Designing a minibinder against a Pseudoalteromonas DUF4180 protein

The target is a DUF4180 domain-containing protein from Pseudoalteromonas.

Target sequence: MHQSFPLIICAQQELDYLKDESDLESFLFNLDENQKNQVILIAKNGQHFDLNNNQLAPLSDTDLAKRVTQHLTQEGICCLSKVTRLTTQQAFSLLES

Starting binder, 63 residues: NPPPPDGPYLYVPSRALAEVLAADPDWELVEVRPARDVPSEAERDAFLAHGVDEVFFLRRRPQ

Predicted starting complex, target first:
């Protein structure tokens, strides 16, 4: 993979934070080939790419916020209904805290 | 209790979240208020149910 960590990964409306290659391998372990073909990786500079390093269109700030807040809610953080837009930098900062 | 601020607000349950969001210069932390002052009943009830005492209000800066 060409991009450096940390990365955000999205698959099937799920999102996670990957601090290194081990985290990536763990996330991918349970995915079948169709699911892997739908993976979106996001670098800190905002570039979106697939597992083959092909560039993808960026998620909108609204879509990014939806996925990040869903993840944070699953982690036990409440009350994020007004967080409807996030930039890439904001997403990384929330996930790293 | 003073009335809540006018306009569209972003409400978050902690200063850490507020600071991350206010890194966008279009948003400013304008107020910290008790959870009971959140205008939306559903959101207020959610804050209170999770034991959140203070809510951080952010507003989009005027364009």
């Amino acid at each position: 993979m060409h991009q450096s960590f940390p990365l955000i990964i999205c698959a099937q409306q799920e999102l996670d934070y990957l601090k290194d290659e081990s985290d990536l391998e763990s996330f991918l372990f349970n995915l079948d080939e169709n699911q892997k073909n739908q993976v979106i990786l996001i670098a800190k500079n905002g570039q979106h790419f697939d597992l083959n390093n092909n560039q993808l269109a960026p998620l909108s700030d609204t879509d990014l916020a939806k996925r990040v807040t869903q993840h944070l809610t699953q982690e036990g953080i409440c009350c994020l209904s007004k967080v409807t837009r996030l930039t890439t930098q904001q997403a990384f900062s929330l996930l790293e805290s | 209790n003073p009335p809540p601020p006018d306009g569209p607000y972003l409400y978050v349950p902690s200063r850490a979240l507020a600071e991350v969001l206010a890194a966008d210069p279009d948003w400013e932390l304008v107020e910290v208020r008790p959870a009971r002052d959140v205008p939306s009943e559903a959101e207020r009830d959610a804050f209170l149910a999770h034991g959140v005492d203070e809510v951080f209000f952010l507003r989009r800066r005027p364009q």

The target's site combines a loop stretch, Gly76 to Val83, with helical residues Gln90, Ser93 and Leu94. All structures and binding effects here are model predictions, not experimental findings. Each mutant is made from the current lead, initially the starting binder, and compared with it.

1. Q: Is the mutant with Leu21 to Tyr and Ala22 to Glu predicted to bind worse? A: No, about equally, so the lead stays. In the binder's first helix, Leu21 rests against target Val83 and hydrogen-bonds through its backbone to Gln90. Tyr21, in a different pose, contacts target Lys82 and Val83 and hydrogen-bonds to the Cys79 backbone, apparently an even trade. Neither residue at position 22 makes lasting contact.

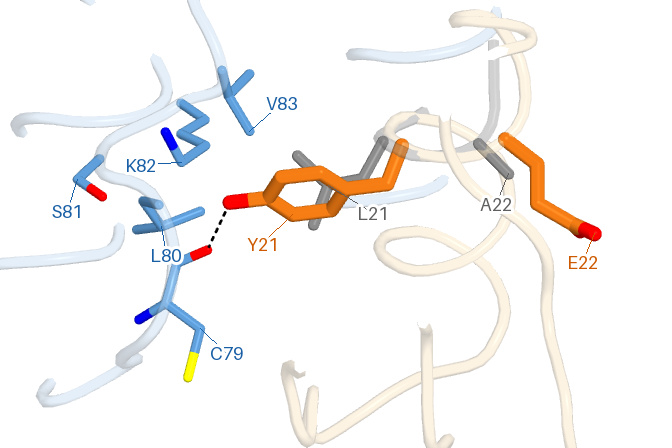
Leu21 to Tyr and Ala22 to Glu, with old side chains gray, new ones orange and target Cys79 through Val83 blue. Each close-up shows one of several predicted models, with close polar atoms joined by dashes; a bond that most other predictions lack is treated as absent in the text.

2. Q: Is the His50 to Gln mutant a stronger predicted binder than the current lead? A: No, equivalent, and it is set aside. His50, in the binder's second helix, lies against target Cys78. The mutant cannot be placed reliably, so glutamine's contacts are unknown.

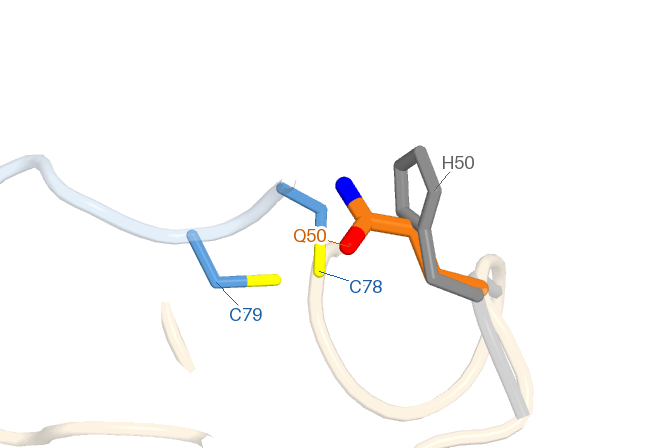
His50 to Gln, with target Cys78 and Cys79.

3. Q: Is the binder expected to gain or lose affinity with Leu17 to Met and His50 to Gln? A: Expected to lose it. Leu17, in the first helix, touches target Leu94; the mutant's pose is uncertain. Since Gln50 alone is neutral, Met17 or the pairing seems unfavorable in this background.

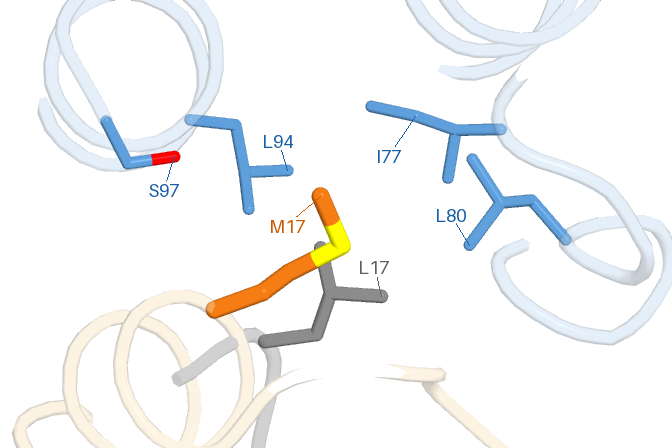
Leu17 to Met, with target Ile77, Leu80 and Leu94.

4. Q: Are Leu21 to Tyr and Phe47 to Ile expected to weaken binding? A: No, it stays about equal, and the lead is unchanged. The pose shifts, and Tyr21 hydrogen-bonds to the backbones of target Cys79 and Lys82. In the second helix, Ile47 loses phenylalanine's contact with target Cys79. Elsewhere, new packing against target Leu80 and Leu86 may offset losses at Lys82 and Ser93.

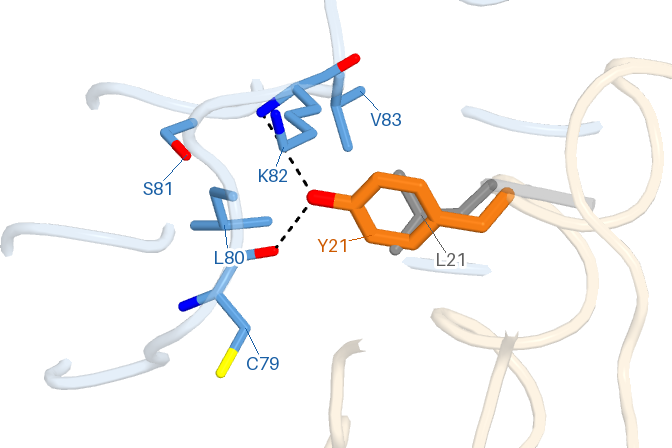
Leu21 to Tyr, with target Cys79 through Val83.

5. Q: Does Asp24 to Phe make a stronger predicted binder? A: No, an equivalent one, which is not kept. This binder loop residue only grazes target Gln90, and no dependable pose shows the ring finding a partner.

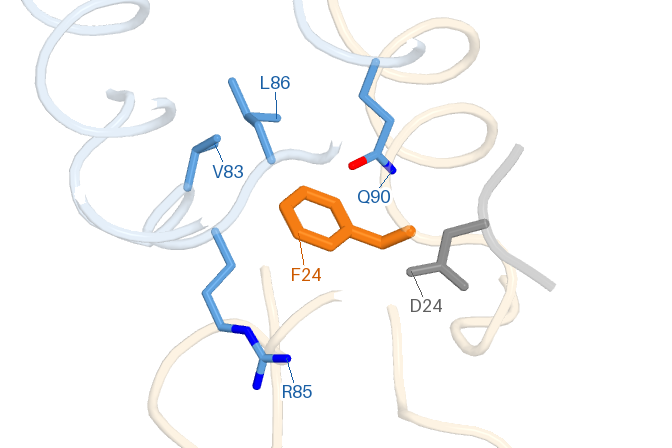
Asp24 to Phe, with target Arg85, Leu86 and Gln90.

6. Q: Is predicted affinity likely to rise or fall with Leu10 to Gln and Tyr11 to Ser? A: Likely neither, so the lead stands. Both original residues, on the binder's first strand, lean on target Lys82, and Leu10 also meets Val83. With the mutant's placement unresolved, contacts do not explain this tolerance.

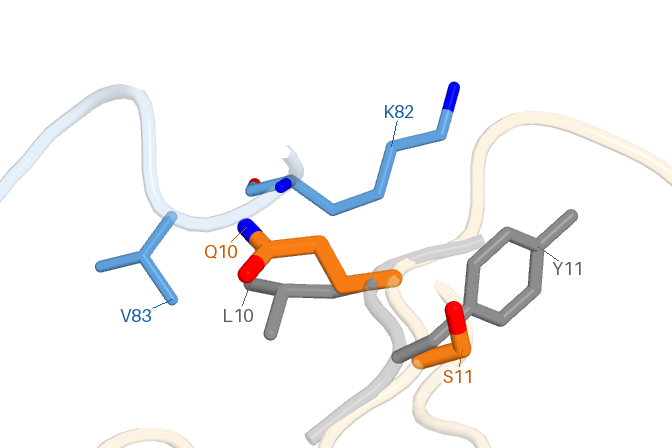
Leu10 to Gln and Tyr11 to Ser, with target Lys82 and Val83.

7. Q: Is the mutant with Leu17 to Met and Phe47 to Ile predicted to bind worse? A: No, better, and it becomes the current lead. Met17 keeps target Leu94 and adds Ile77, while Ile47 keeps Cys79 and adds Cys78. Binder Tyr9 gains contact with target Lys82 as binder Glu43 loses it, and binder Arg60 no longer sits near the like-charged target Arg85. Flexible methionine and compact isoleucine may fit these nonpolar surfaces jointly, since neither brings a gain in its earlier pairing.

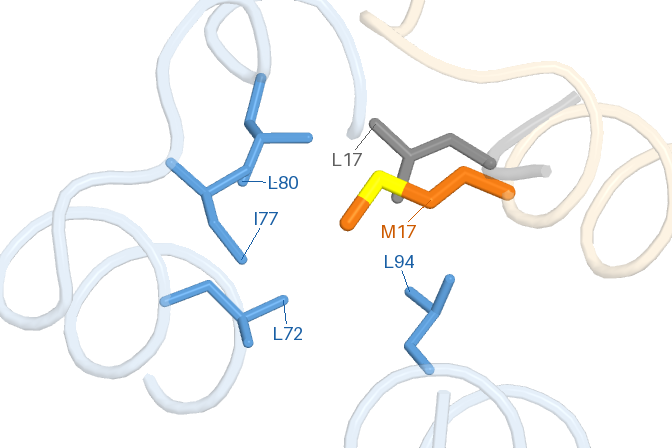
Leu17 to Met, with target Leu72, Ile77, Leu80 and Leu94.

8. Q: Do Glu43 to Tyr and His50 to Tyr give a stronger predicted binder? A: No, a far weaker one. In the current lead's second helix, Glu43 hydrogen-bonds to the side chain and backbone of target Ser81, and His50 to the Gly76 backbone. The mutant has no reliable pose; bulky tyrosines may disrupt these polar contacts.

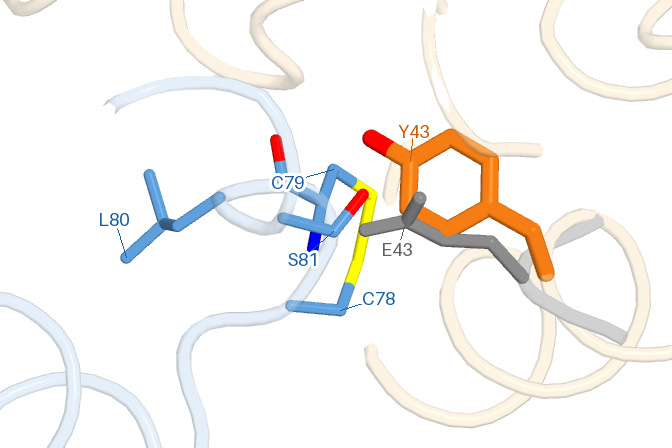
Glu43 to Tyr, with target Cys78 through Ser81.

9. Q: Are Pro13 to Ile and Ala46 to Ile predicted to raise or lower affinity? A: Predicted to lower it sharply. Binder loop residue Pro13 skims target Ile77 through Leu80, and second-helix Ala46 brushes Cys78. The new contacts are uncertain, but crowding or lost loop rigidity could be responsible.

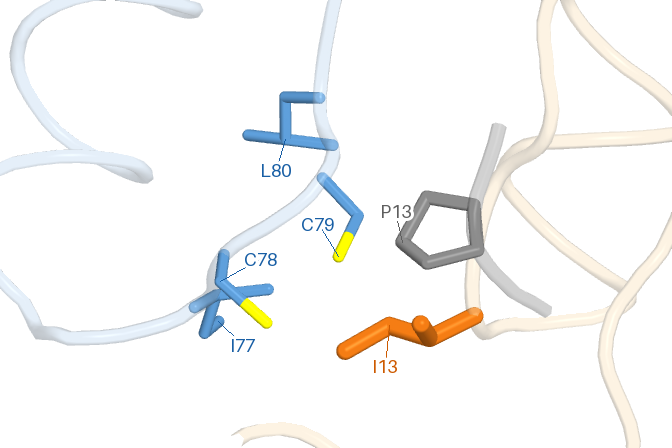
Pro13 to Ile, with target Ile77 through Leu80.

10. Q: Is the Met17 to Trp mutant expected to bind worse? A: Yes, far worse. Met17 nestles against target Ile77 and Leu94, whereas the mutant cannot be positioned with confidence. A space that accepts leucine or methionine is probably too tight for a rigid indole.

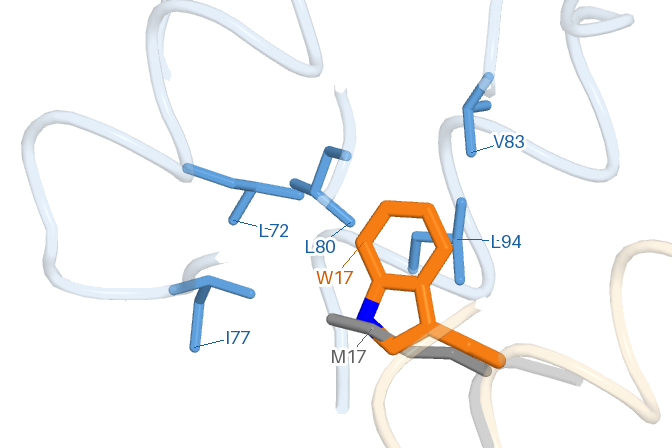
Met17 to Trp, with target Ile77, Leu80 and Leu94.

11. Q: Is the Leu21 to Pro mutant a stronger predicted binder? A: No, much weaker. Leucine's contacts with target Val83 and Gln90 give way to an undefined pose. Proline lacks a backbone amide hydrogen, so it plausibly distorts the helix while also offering less packing surface.

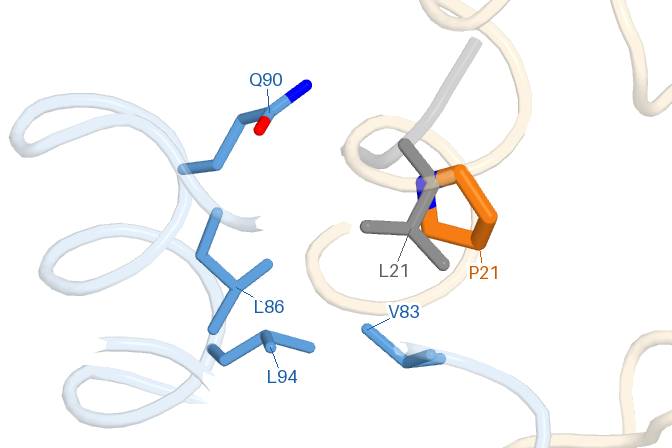
Leu21 to Pro, with target Val83, Leu86, Gln90 and Leu94.

12. Q: Is affinity expected to rise or fall with Tyr9 to Phe and Val52 to Tyr? A: Expected to fall steeply. First-strand Tyr9 lies on target Lys82, and binder loop residue Val52 just reaches target Cys78. Without a trustworthy pose, the lost hydroxyl and the added bulk both remain possible causes.

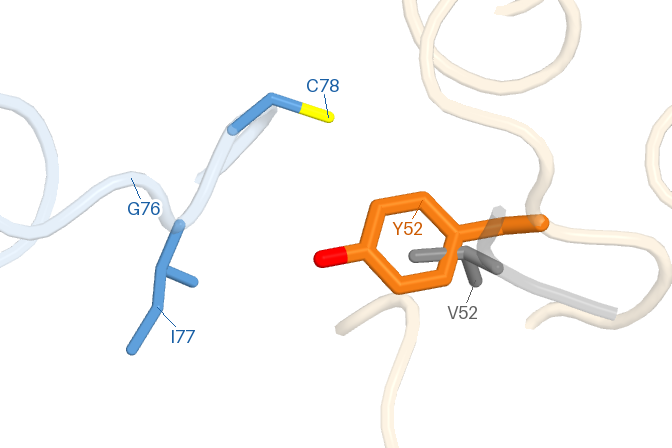
Val52 to Tyr, with target Gly76, Ile77 and Cys78.

13. Q: Are Tyr9 to Arg and Leu21 to Ser predicted to worsen binding? A: Yes, greatly. No clear pose emerges. Arginine could repel target Lys82, and small, polar serine could forfeit leucine's packing against target Val83, but their effects cannot be separated.

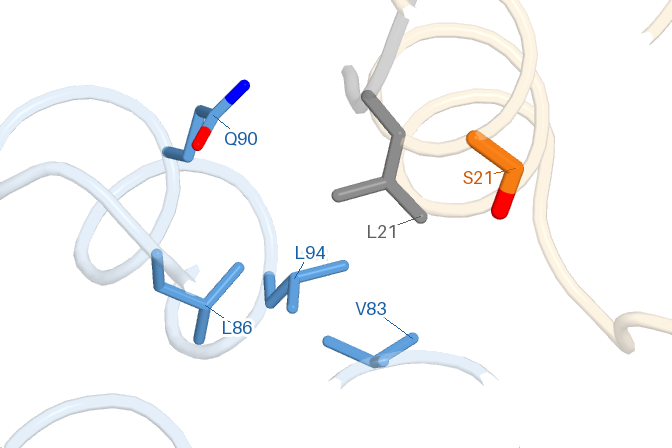
Leu21 to Ser, with target Val83, Leu86, Gln90 and Leu94.

14. Q: Do Tyr9 to Trp and Leu21 to Phe make a stronger predicted binder? A: Yes, stronger, and both join the current lead. Trp9 stays on target Lys82. Phe21 gives up the backbone hydrogen bond but extends its packing from target Val83 to Leu86, Gln90 and Leu94. Binder Asp24 now hydrogen-bonds to Gln90, while binder Ile47 leaves target Cys78. Fuller coverage of this largely nonpolar patch may explain the gain, though neither substitution is tested alone.

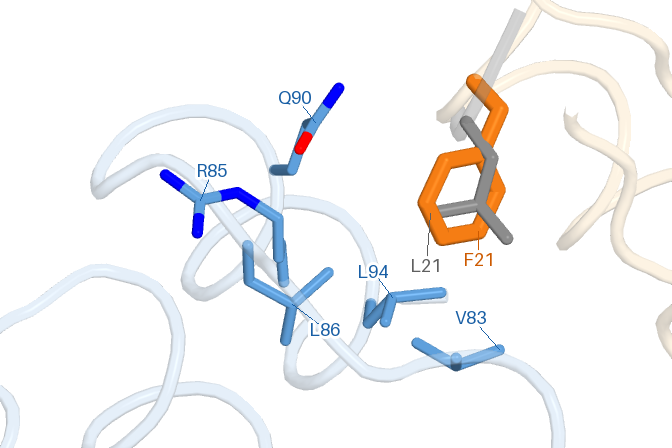
Leu21 to Phe, with target Val83, Leu86, Gln90 and Leu94.

15. Q: Is the binder predicted to gain or lose affinity with Pro13 to Asp and Glu43 to Trp? A: Predicted to lose a great deal. In the current lead, Pro13 sits against target Cys79 and Glu43 lightly touches Ser81. The mutant's placement is unclear; burying a charge or forcing a large ring against this loop could be costly.

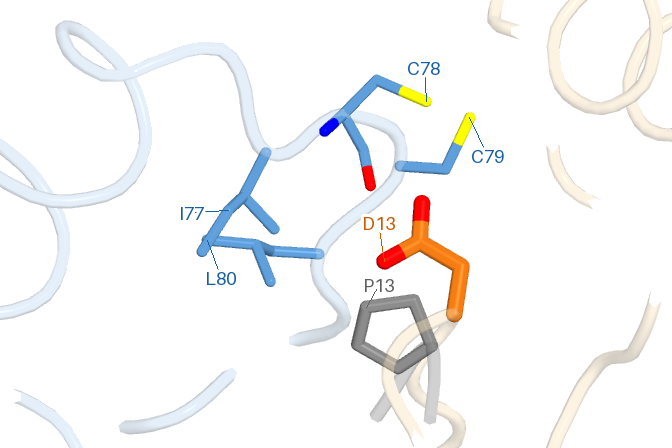
Pro13 to Asp, with target Ile77 through Leu80.

16. Q: Is His50 to Gln expected to make the current lead bind worse? A: No, better, and it is kept. Gln50 exchanges histidine's packing against target Cys78 for a hydrogen bond to the Gly76 backbone. Binder Tyr11 gains a hydrogen bond to target Ser81, and binder Glu43 packs against target Cys79 and bonds to its backbone. This substitution is neutral in the starting binder, so its benefit appears to depend on the intervening changes.

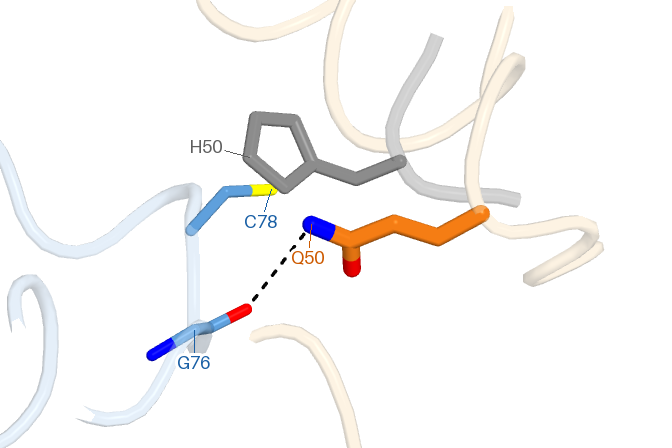
His50 to Gln, with target Gly76 and Cys78.

The best design is mutant 16, carrying Tyr9 to Trp, Leu17 to Met, Leu21 to Phe, Phe47 to Ile and His50 to Gln. Its interface is confidently modelled, and its predicted binding is far better than the starting binder's.

Final sequence: NPPPPDGPWLYVPSRAMAEVFAADPDWELVEVRPARDVPSEAERDAILAQGVDEVFFLRRRPQ

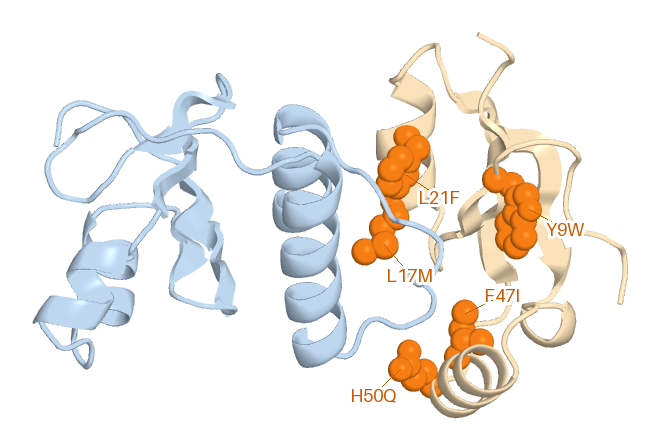
The final complex, with the target pale blue, the binder pale orange and side chains that differ from the start as orange spheres.

Against this target, the predictions favor a nonpolar face on the binder's first helix: flexible Met17 against target Ile77 and Leu94, Val20 against the target helix, and aromatic Phe21 across target Val83, Leu86, Gln90 and Leu94. Nearby, binder Asp24 hydrogen-bonds to Gln90. Binder Trp9, Leu10 and Tyr11 pack around target Lys82, although positions 10 and 11 tolerate polar replacements in the starting binder.

Along the target loop, the predictions favor compact binder residues Ala46 and Ile47 by the cysteines, flanked by polar Glu43 and Gln50 bonding to the target backbone. They disfavor tryptophan at binder position 17 and proline at 21. On the evidence of paired substitutions only, they also warn against aromatics at 43, tyrosine at 50 or 52, isoleucine at 46, arginine or phenylalanine at 9, serine at 21 and replacing Pro13.